# Side-chain replacements in a minibinder against a bacterial helix-turn-helix protein

The binder covers a largely hydrophobic surface on the helices of its target, a bacterial helix-turn-helix protein. Leucine, methionine, valine and tyrosine side chains form this patch, which is bordered by the target's N-terminal loop and a stretch of accessible backbone. All structures and binding outcomes here are computational estimates, and none has been measured.

Target sequence: MPAKIEIDPYILDTLMRDLVGHDHRPSAYLVYLALVADAVNGRSTLSHAELAGRTGLSKRAVQDALRHLAGRGLVIVTRTHRTEPAVVEPRFPWRERRGTSAG

Starting binder sequence (71 residues): QAEEEDEDFDFAEFLRALERGRLPDHMSPRDQRGVARQAATFRSPEAGEVFREAVRRMYEYKLELRRRRRQ

Binder helix 4 runs across target Leu12, Met16, Val20, Tyr29, Leu30 and Leu33. Helix 2 lies against target Pro26, Leu30 and Gly56, while helix 3 and the following loop meet target Arg54. Each mutant is built on and compared with the current lead, initially the starting design. Replacements always refer to the binder.

## 1. Leu15Phe + Phe42Trp + Arg43Val

Leu15, in helix 2, touches target Leu30 and Leu57. In the loop, Phe42 rests on target Ala34 and Arg54, and Arg43 grazes the surface nearby. The mutant is predicted to weaken binding greatly. No reliable bound arrangement emerges, so crowding by the larger rings is only a possibility.

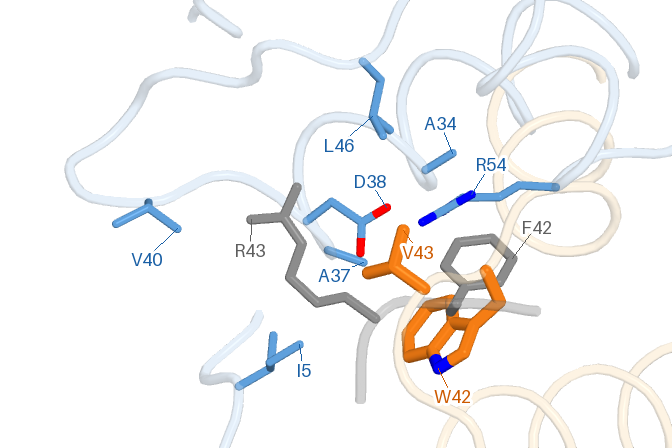
Phe42Trp and Arg43Val laid onto the lead's pose near target Ala34 and Arg54, with old side chains gray, new ones orange and target residues blue. In every panel, a dashed line is a polar contact in that particular model; some don't hold up in repeat predictions, and the text doesn't count them.

## 2. Glu46Val + Ala47Lys + Val55Arg

Along helix 4, Glu46 contacts target Ala3, Ala47 brushes target Ile5 and Ala37, and Val55 just reaches target Leu30. The set is computed to be highly unfavorable. The binder cannot be placed with confidence, perhaps because long, charged side chains now face nonpolar surface.

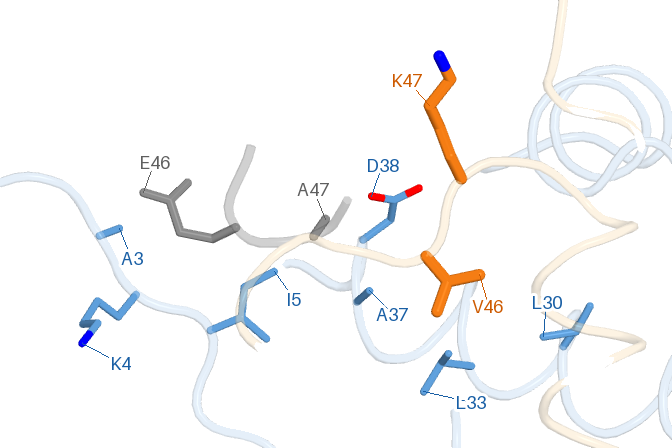
Glu46Val and Ala47Lys laid onto the lead's pose near target Ala3, Ile5 and Ala37.

## 3. Glu19Lys + Gln38Asp + Glu64Gln

Gln38, in helix 3, hydrogen-bonds to the backbone of target Gly53 and Arg54. Glu19 lies against target Pro26, and Glu64 skims target Arg17. Predicted binding weakens sharply, and no dependable pose remains. Aspartate is shorter than glutamine and lacks its hydrogen-bond donor, which may contribute.

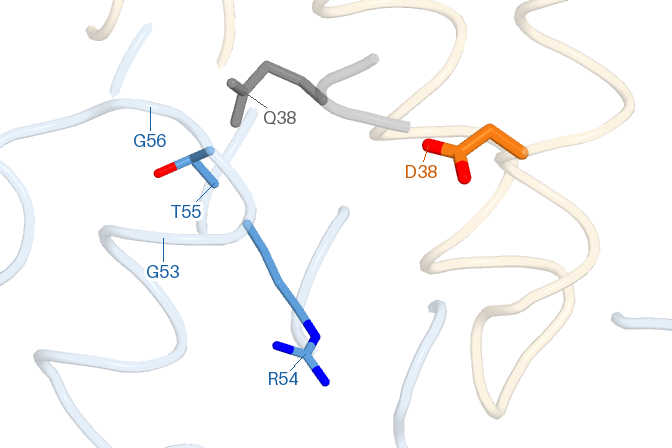
Gln38Asp laid onto the lead's pose beside target Gly53 and Arg54.

## 4. Phe11Leu + Glu19Lys + Phe51Tyr

In helix 2, Phe11 covers target Leu30, Thr55 and Gly56, and Glu19 meets target Pro26. Phe51, in helix 4, also touches target Leu30. These replacements are predicted to weaken binding substantially. Tyr51 hydrogen-bonds to the backbone of target Thr55, but the binder shifts and helix 2 loses contacts. The new bond apparently cannot make up for the lost packing.

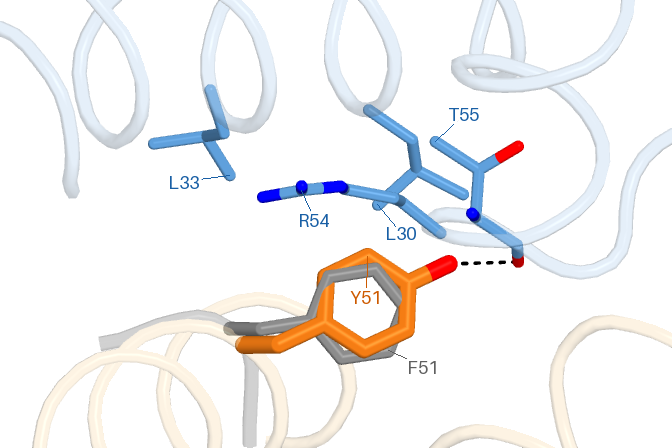
Phe51Tyr with target Leu30 and Thr55.

## 5. Thr41Asn + Phe42Gln + Tyr61Phe

Thr41 lightly touches target Gly53 and Arg54, Phe42 contacts target Ala34 and Arg54, and Tyr61, in helix 4, spans target Met16, Arg17, Val20 and Gly21. The computed effect is strongly unfavorable. Phe61 keeps the tyrosine's partners, whereas positions 41 and 42 disengage and the binder moves. Loss of the ring at 42 is a likely cause.

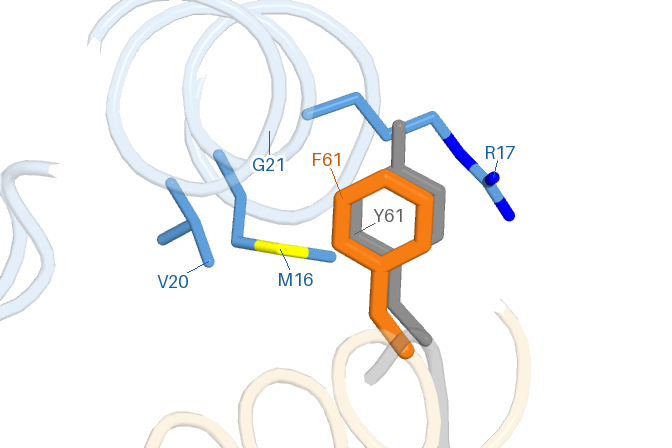
Tyr61Phe with target Met16, Arg17, Val20 and Gly21.

## 6. Phe11Met + Glu46Ala + Val50Leu

Phe11 sits on target Leu30, Thr55 and Gly56, Glu46 on target Ala3, and Val50, in helix 4, on target Ile7 and Leu33. The mutant is predicted to strengthen binding and becomes the current lead. Leu50 additionally reaches target Leu12, Ala46 settles against target Lys4 and Ile5, and Met11 retains target Thr55 and Gly56. Helix 4 may fit the hydrophobic surface more closely, although no single replacement can be credited.

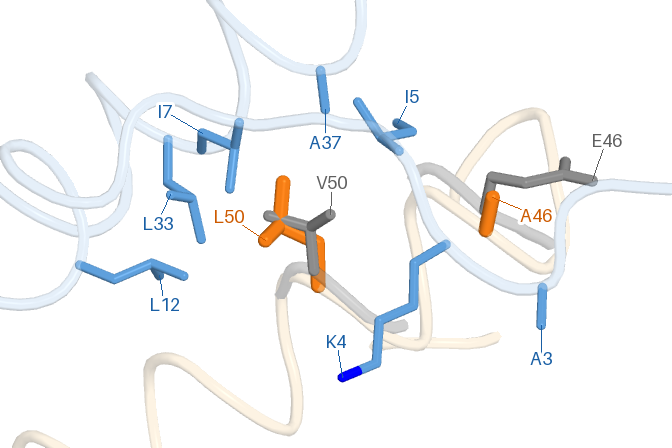
Val50Leu and Glu46Ala with target Lys4, Ile5, Ile7, Leu12 and Leu33.

## 7. Leu23Met + Arg43Gly + Tyr61Phe

In the new lead, loop residue Leu23 has no lasting target contact, Arg43 lies near the like-charged target Arg54, and Tyr61 touches target Met16 and Arg17. The combination is computed to be favorable and is carried forward as the current lead. Phe61 also covers target Val20 and Gly21, while Met23 stays off the interface. Relief of charge repulsion by Gly43 and broader ring packing are both plausible reasons.

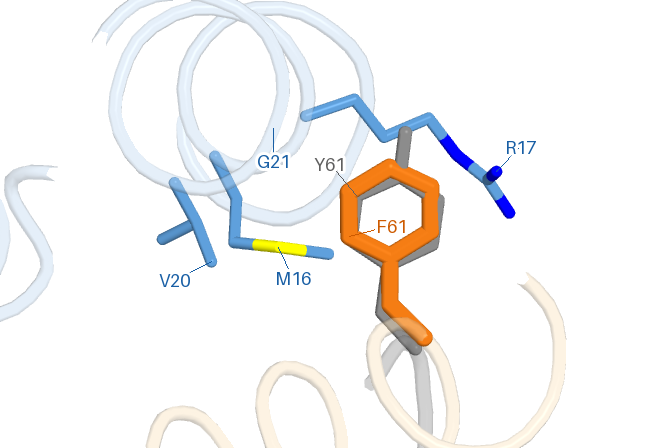
Tyr61Phe beside target Met16, Arg17, Val20 and Gly21.

## 8. Met11Gln + Glu19Asn + Phe42Leu

Met11 now contacts target Gly56, Glu19 target His24 and Pro26, and Phe42 target Leu33, Ala34 and Arg54. Replacing them is predicted to weaken binding severely. None of the new side chains holds a contact, and the binder shifts, bringing its Met27 onto target Pro26 and its Asp31 onto target Leu57. Hydrophobicity alone may be insufficient at 42, though the helix 2 replacements could also be responsible.

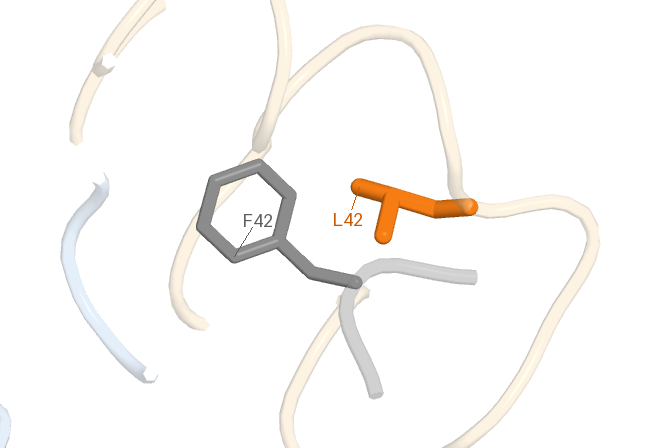
Phe42Leu, with the old binder laid onto the new pose and no target residue near enough to draw.

## 9. Glu19Arg + Phe42Pro + Phe51His

Glu19 borders target His24 and Pro26, Phe42 target Leu33, Ala34 and Arg54, and Phe51 target Leu30. This mutant is computed to be very unfavorable. In a shifted pose, positions 19 and 42 let go and His51 hydrogen-bonds to the backbone of target Thr55. As with Tyr51, that bond seems a poor exchange for the lost contacts.

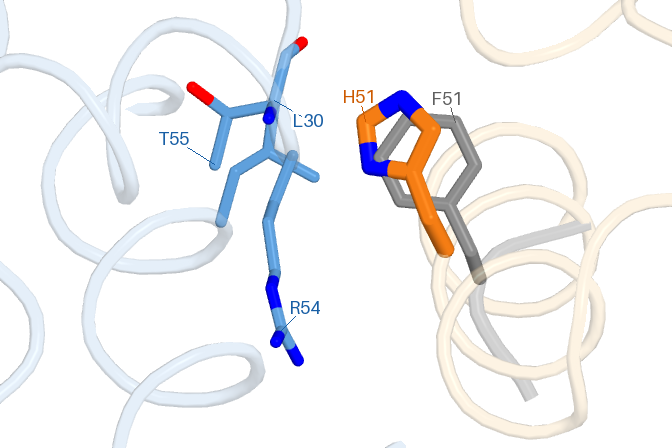
Phe51His with target Leu30, Arg54 and Thr55.

## 10. Gln38Glu + Ala54Arg + Arg57Trp

Gln38 bonds to the backbone of target Gly53 and Arg54. In helix 4, binder Ala54 faces target Tyr29, and binder Arg57 leans on target Leu12. A large weakening of binding is predicted, with no trustworthy pose. Glutamate lacks the amide donor, and arginine may not fit the alanine's space, but these effects cannot be separated.

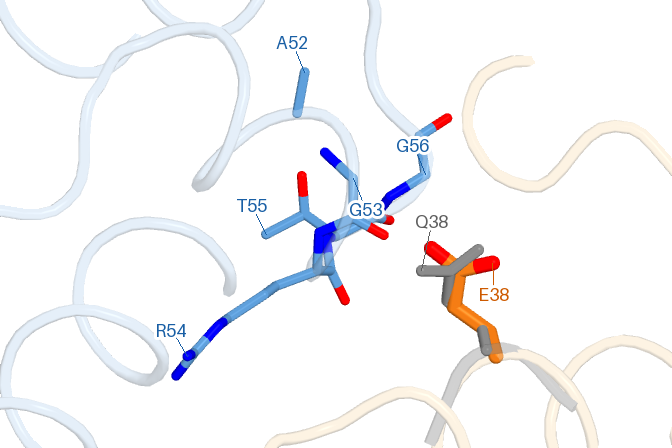
Gln38Glu laid onto the lead's pose near target Gly53, Arg54 and Thr55.

## 11. Leu18Lys + Leu50Trp + Arg57Lys

Leu18 grazes target Pro26, Leu50 nestles among target Ile7, Leu12 and Leu33, and Arg57 touches target Leu12. The result is computed to be highly unfavorable. Trp50 trades target Leu12 for Val36 and Ala37, and Lys57 keeps its partner. In helix 2, Met11 gains contacts while positions 15, 18 and 19 lose them, possibly because the bulky indole alters how the binder sits.

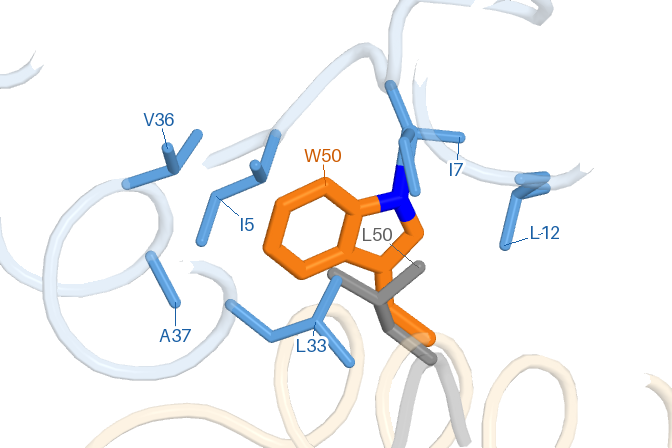
Leu50Trp with target Ile7, Leu12, Leu33, Val36 and Ala37.

## 12. Met11Phe + Ala12Gly + Phe42Gln

Met11 meets target Gly56, Ala12 skims target Gly56 and Leu57, and Phe42 covers target Leu33, Ala34 and Arg54. Binding is predicted to weaken greatly. The binder moves, and Gln42 only brushes target Arg54. The missing ring probably matters, and glycine may also destabilize helix 2.

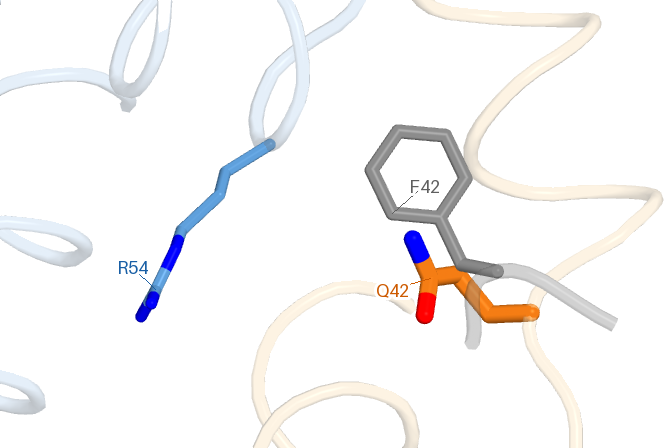
Phe42Gln near target Arg54, with the old binder laid onto the new pose.

## 13. Leu15Phe + Phe42Trp + Gly43Asp

Leu15 rests on target Ser27 and Leu30, Phe42 occupies its site by target Leu33 and Ala34, and Gly43 just reaches target Arg54. Together the replacements are computed to be strongly unfavorable. In the altered pose, Trp42 retains only target Arg54, and Phe15 and Asp43 have no stable partners. As in mutant 1, the larger rings may fit poorly.

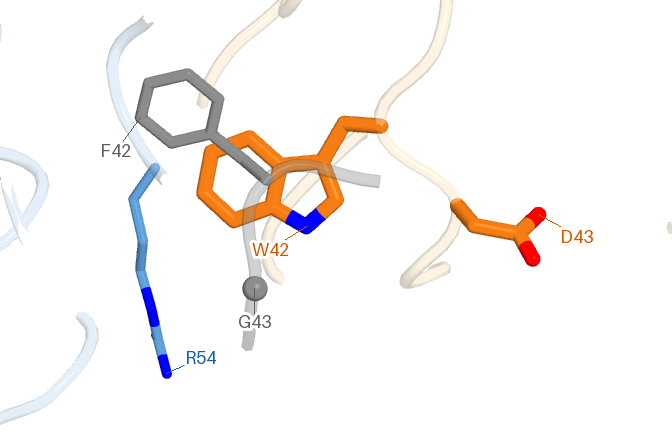
Phe42Trp and Gly43Asp with target Arg54, the old binder laid onto the new pose.

## 14. Leu15Lys + Phe42Gln + Ala47Val

Leu15 contacts target Ser27 and Leu30, Phe42 contacts target Leu33, Ala34 and Arg54, and Ala47 lies at the edge of target Ile5 and Ala37. The mutant is predicted to weaken binding sharply. Val47 presses on target Ile5, but Lys15 and Gln42 detach as the binder shifts. Polar side chains presumably cover these leucine-rich sites poorly.

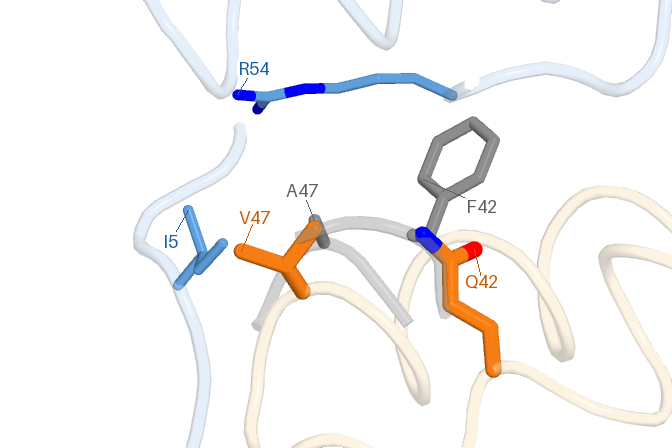
Phe42Gln and Ala47Val with target Ile5 and Arg54, the old binder laid onto the new pose.

## 15. Ala46Leu + Phe51Met + Lys62Val

On helix 4, Ala46 touches target Lys4 and Ile5, Phe51 target Leu30, and Lys62 target Val20. Predicted binding is essentially unchanged, and the current lead is retained. Leu46 keeps target Ile5, Met51 keeps target Leu30, and Val62 scarcely reaches target Val20. These positions seem to tolerate some nonpolar alternatives, at least in combination.

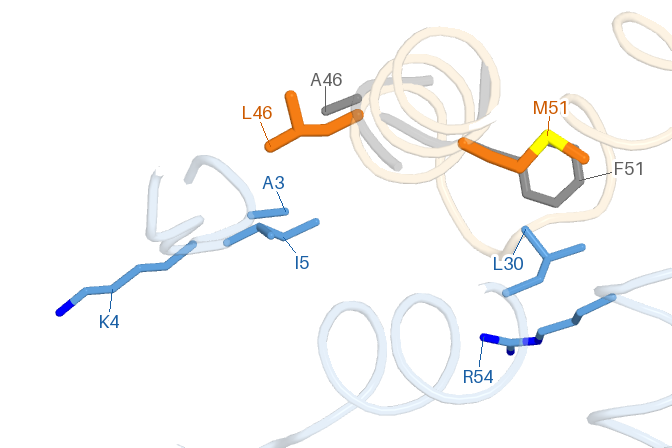
Ala46Leu and Phe51Met with target Lys4, Ile5 and Leu30.

## 16. Leu50Met + Phe51Thr + Ala54Gly

Leu50 engages target Ile7, Leu12 and Leu33, Phe51 target Leu30, and binder Ala54 target Tyr29. The change is computed to be very unfavorable, leaving the pose uncertain. Threonine and glycine remove nonpolar bulk and favor helices less, which could undermine the middle of helix 4.

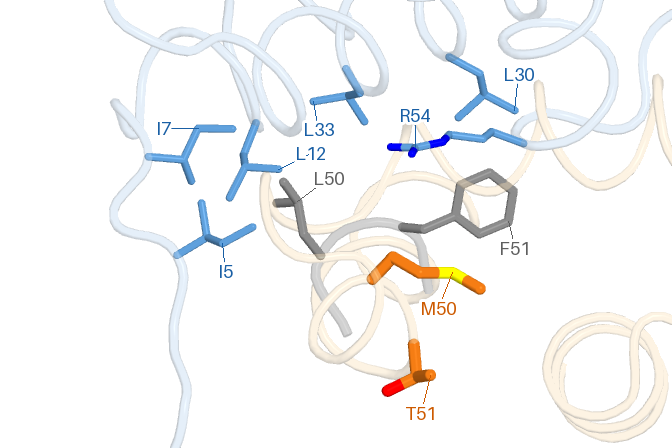
Leu50Met and Phe51Thr laid onto the lead's pose near target Ile7, Leu12, Leu30 and Leu33.

## 17. Met11Asp + Phe61Tyr + Leu65Asn

Met11 lies on target Gly56, Phe61 spans target Met16, Arg17, Val20 and Gly21, and Leu65 grazes target Gly21. These replacements are predicted to weaken binding severely. The binder shifts, Asp11 and Asn65 hold no contacts, and Tyr61 loses target Val20. Because earlier leads accommodate Tyr61, the charge at 11 is a likelier cause, though it is not tested alone.

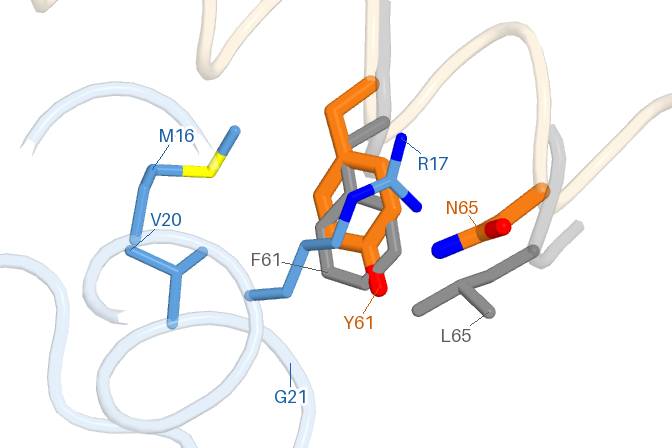
Phe61Tyr and Leu65Asn with target Met16, Arg17, Val20 and Gly21.

## The resulting design and the target's preferences

The best design is mutant 7, which carries Phe11Met + Leu23Met + Arg43Gly + Glu46Ala + Val50Leu + Tyr61Phe. It has a confidently modelled interface and is predicted to bind far more strongly than the starting design.

Final binder sequence: QAEEEDEDFDMAEFLRALERGRMPDHMSPRDQRGVARQAATFGSPAAGELFREAVRRMYEFKLELRRRRRQ

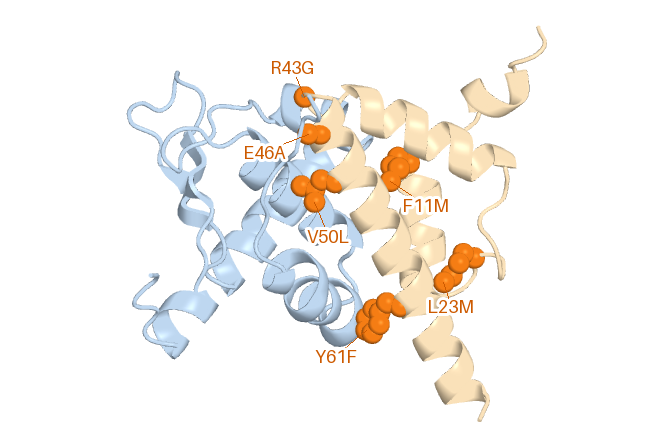
The whole final complex, with the target pale blue, the binder pale orange and side chains that differ from the start as orange spheres.

Because the replacements come in groups, preferences at single positions are inferences. The predictions favor a nonpolar face on binder helix 4: leucine at 50 against target Ile7, Leu12 and Leu33, phenylalanine or methionine at 51 against target Leu30, alanine at 54 against target Tyr29, and an aromatic ring at 61 over target Met16 and Arg17. Alanine or leucine suits position 46. Binder Met58, never varied, bridges target Met16, Val20, Pro26, Tyr29 and Leu30.

Around target Arg54, the predictions favor binder Gln38 for backbone hydrogen bonds, phenylalanine at 42, and glycine over arginine at 43. Every mutant that replaces Phe42, whether with tryptophan, leucine, proline or glutamine, is computed to be highly unfavorable. On helix 2, they favor methionine at 11, with Leu15 and Glu19 retained against target Leu30 and Pro26, respectively.

The predictions argue against acidic residues at 38, polar residues at 11 or 51, lysine or a large ring at 15, tryptophan at 50, and arginine or glycine at 54. They also disfavor gaining a hydrogen bond at the cost of helix 2's hold on the target.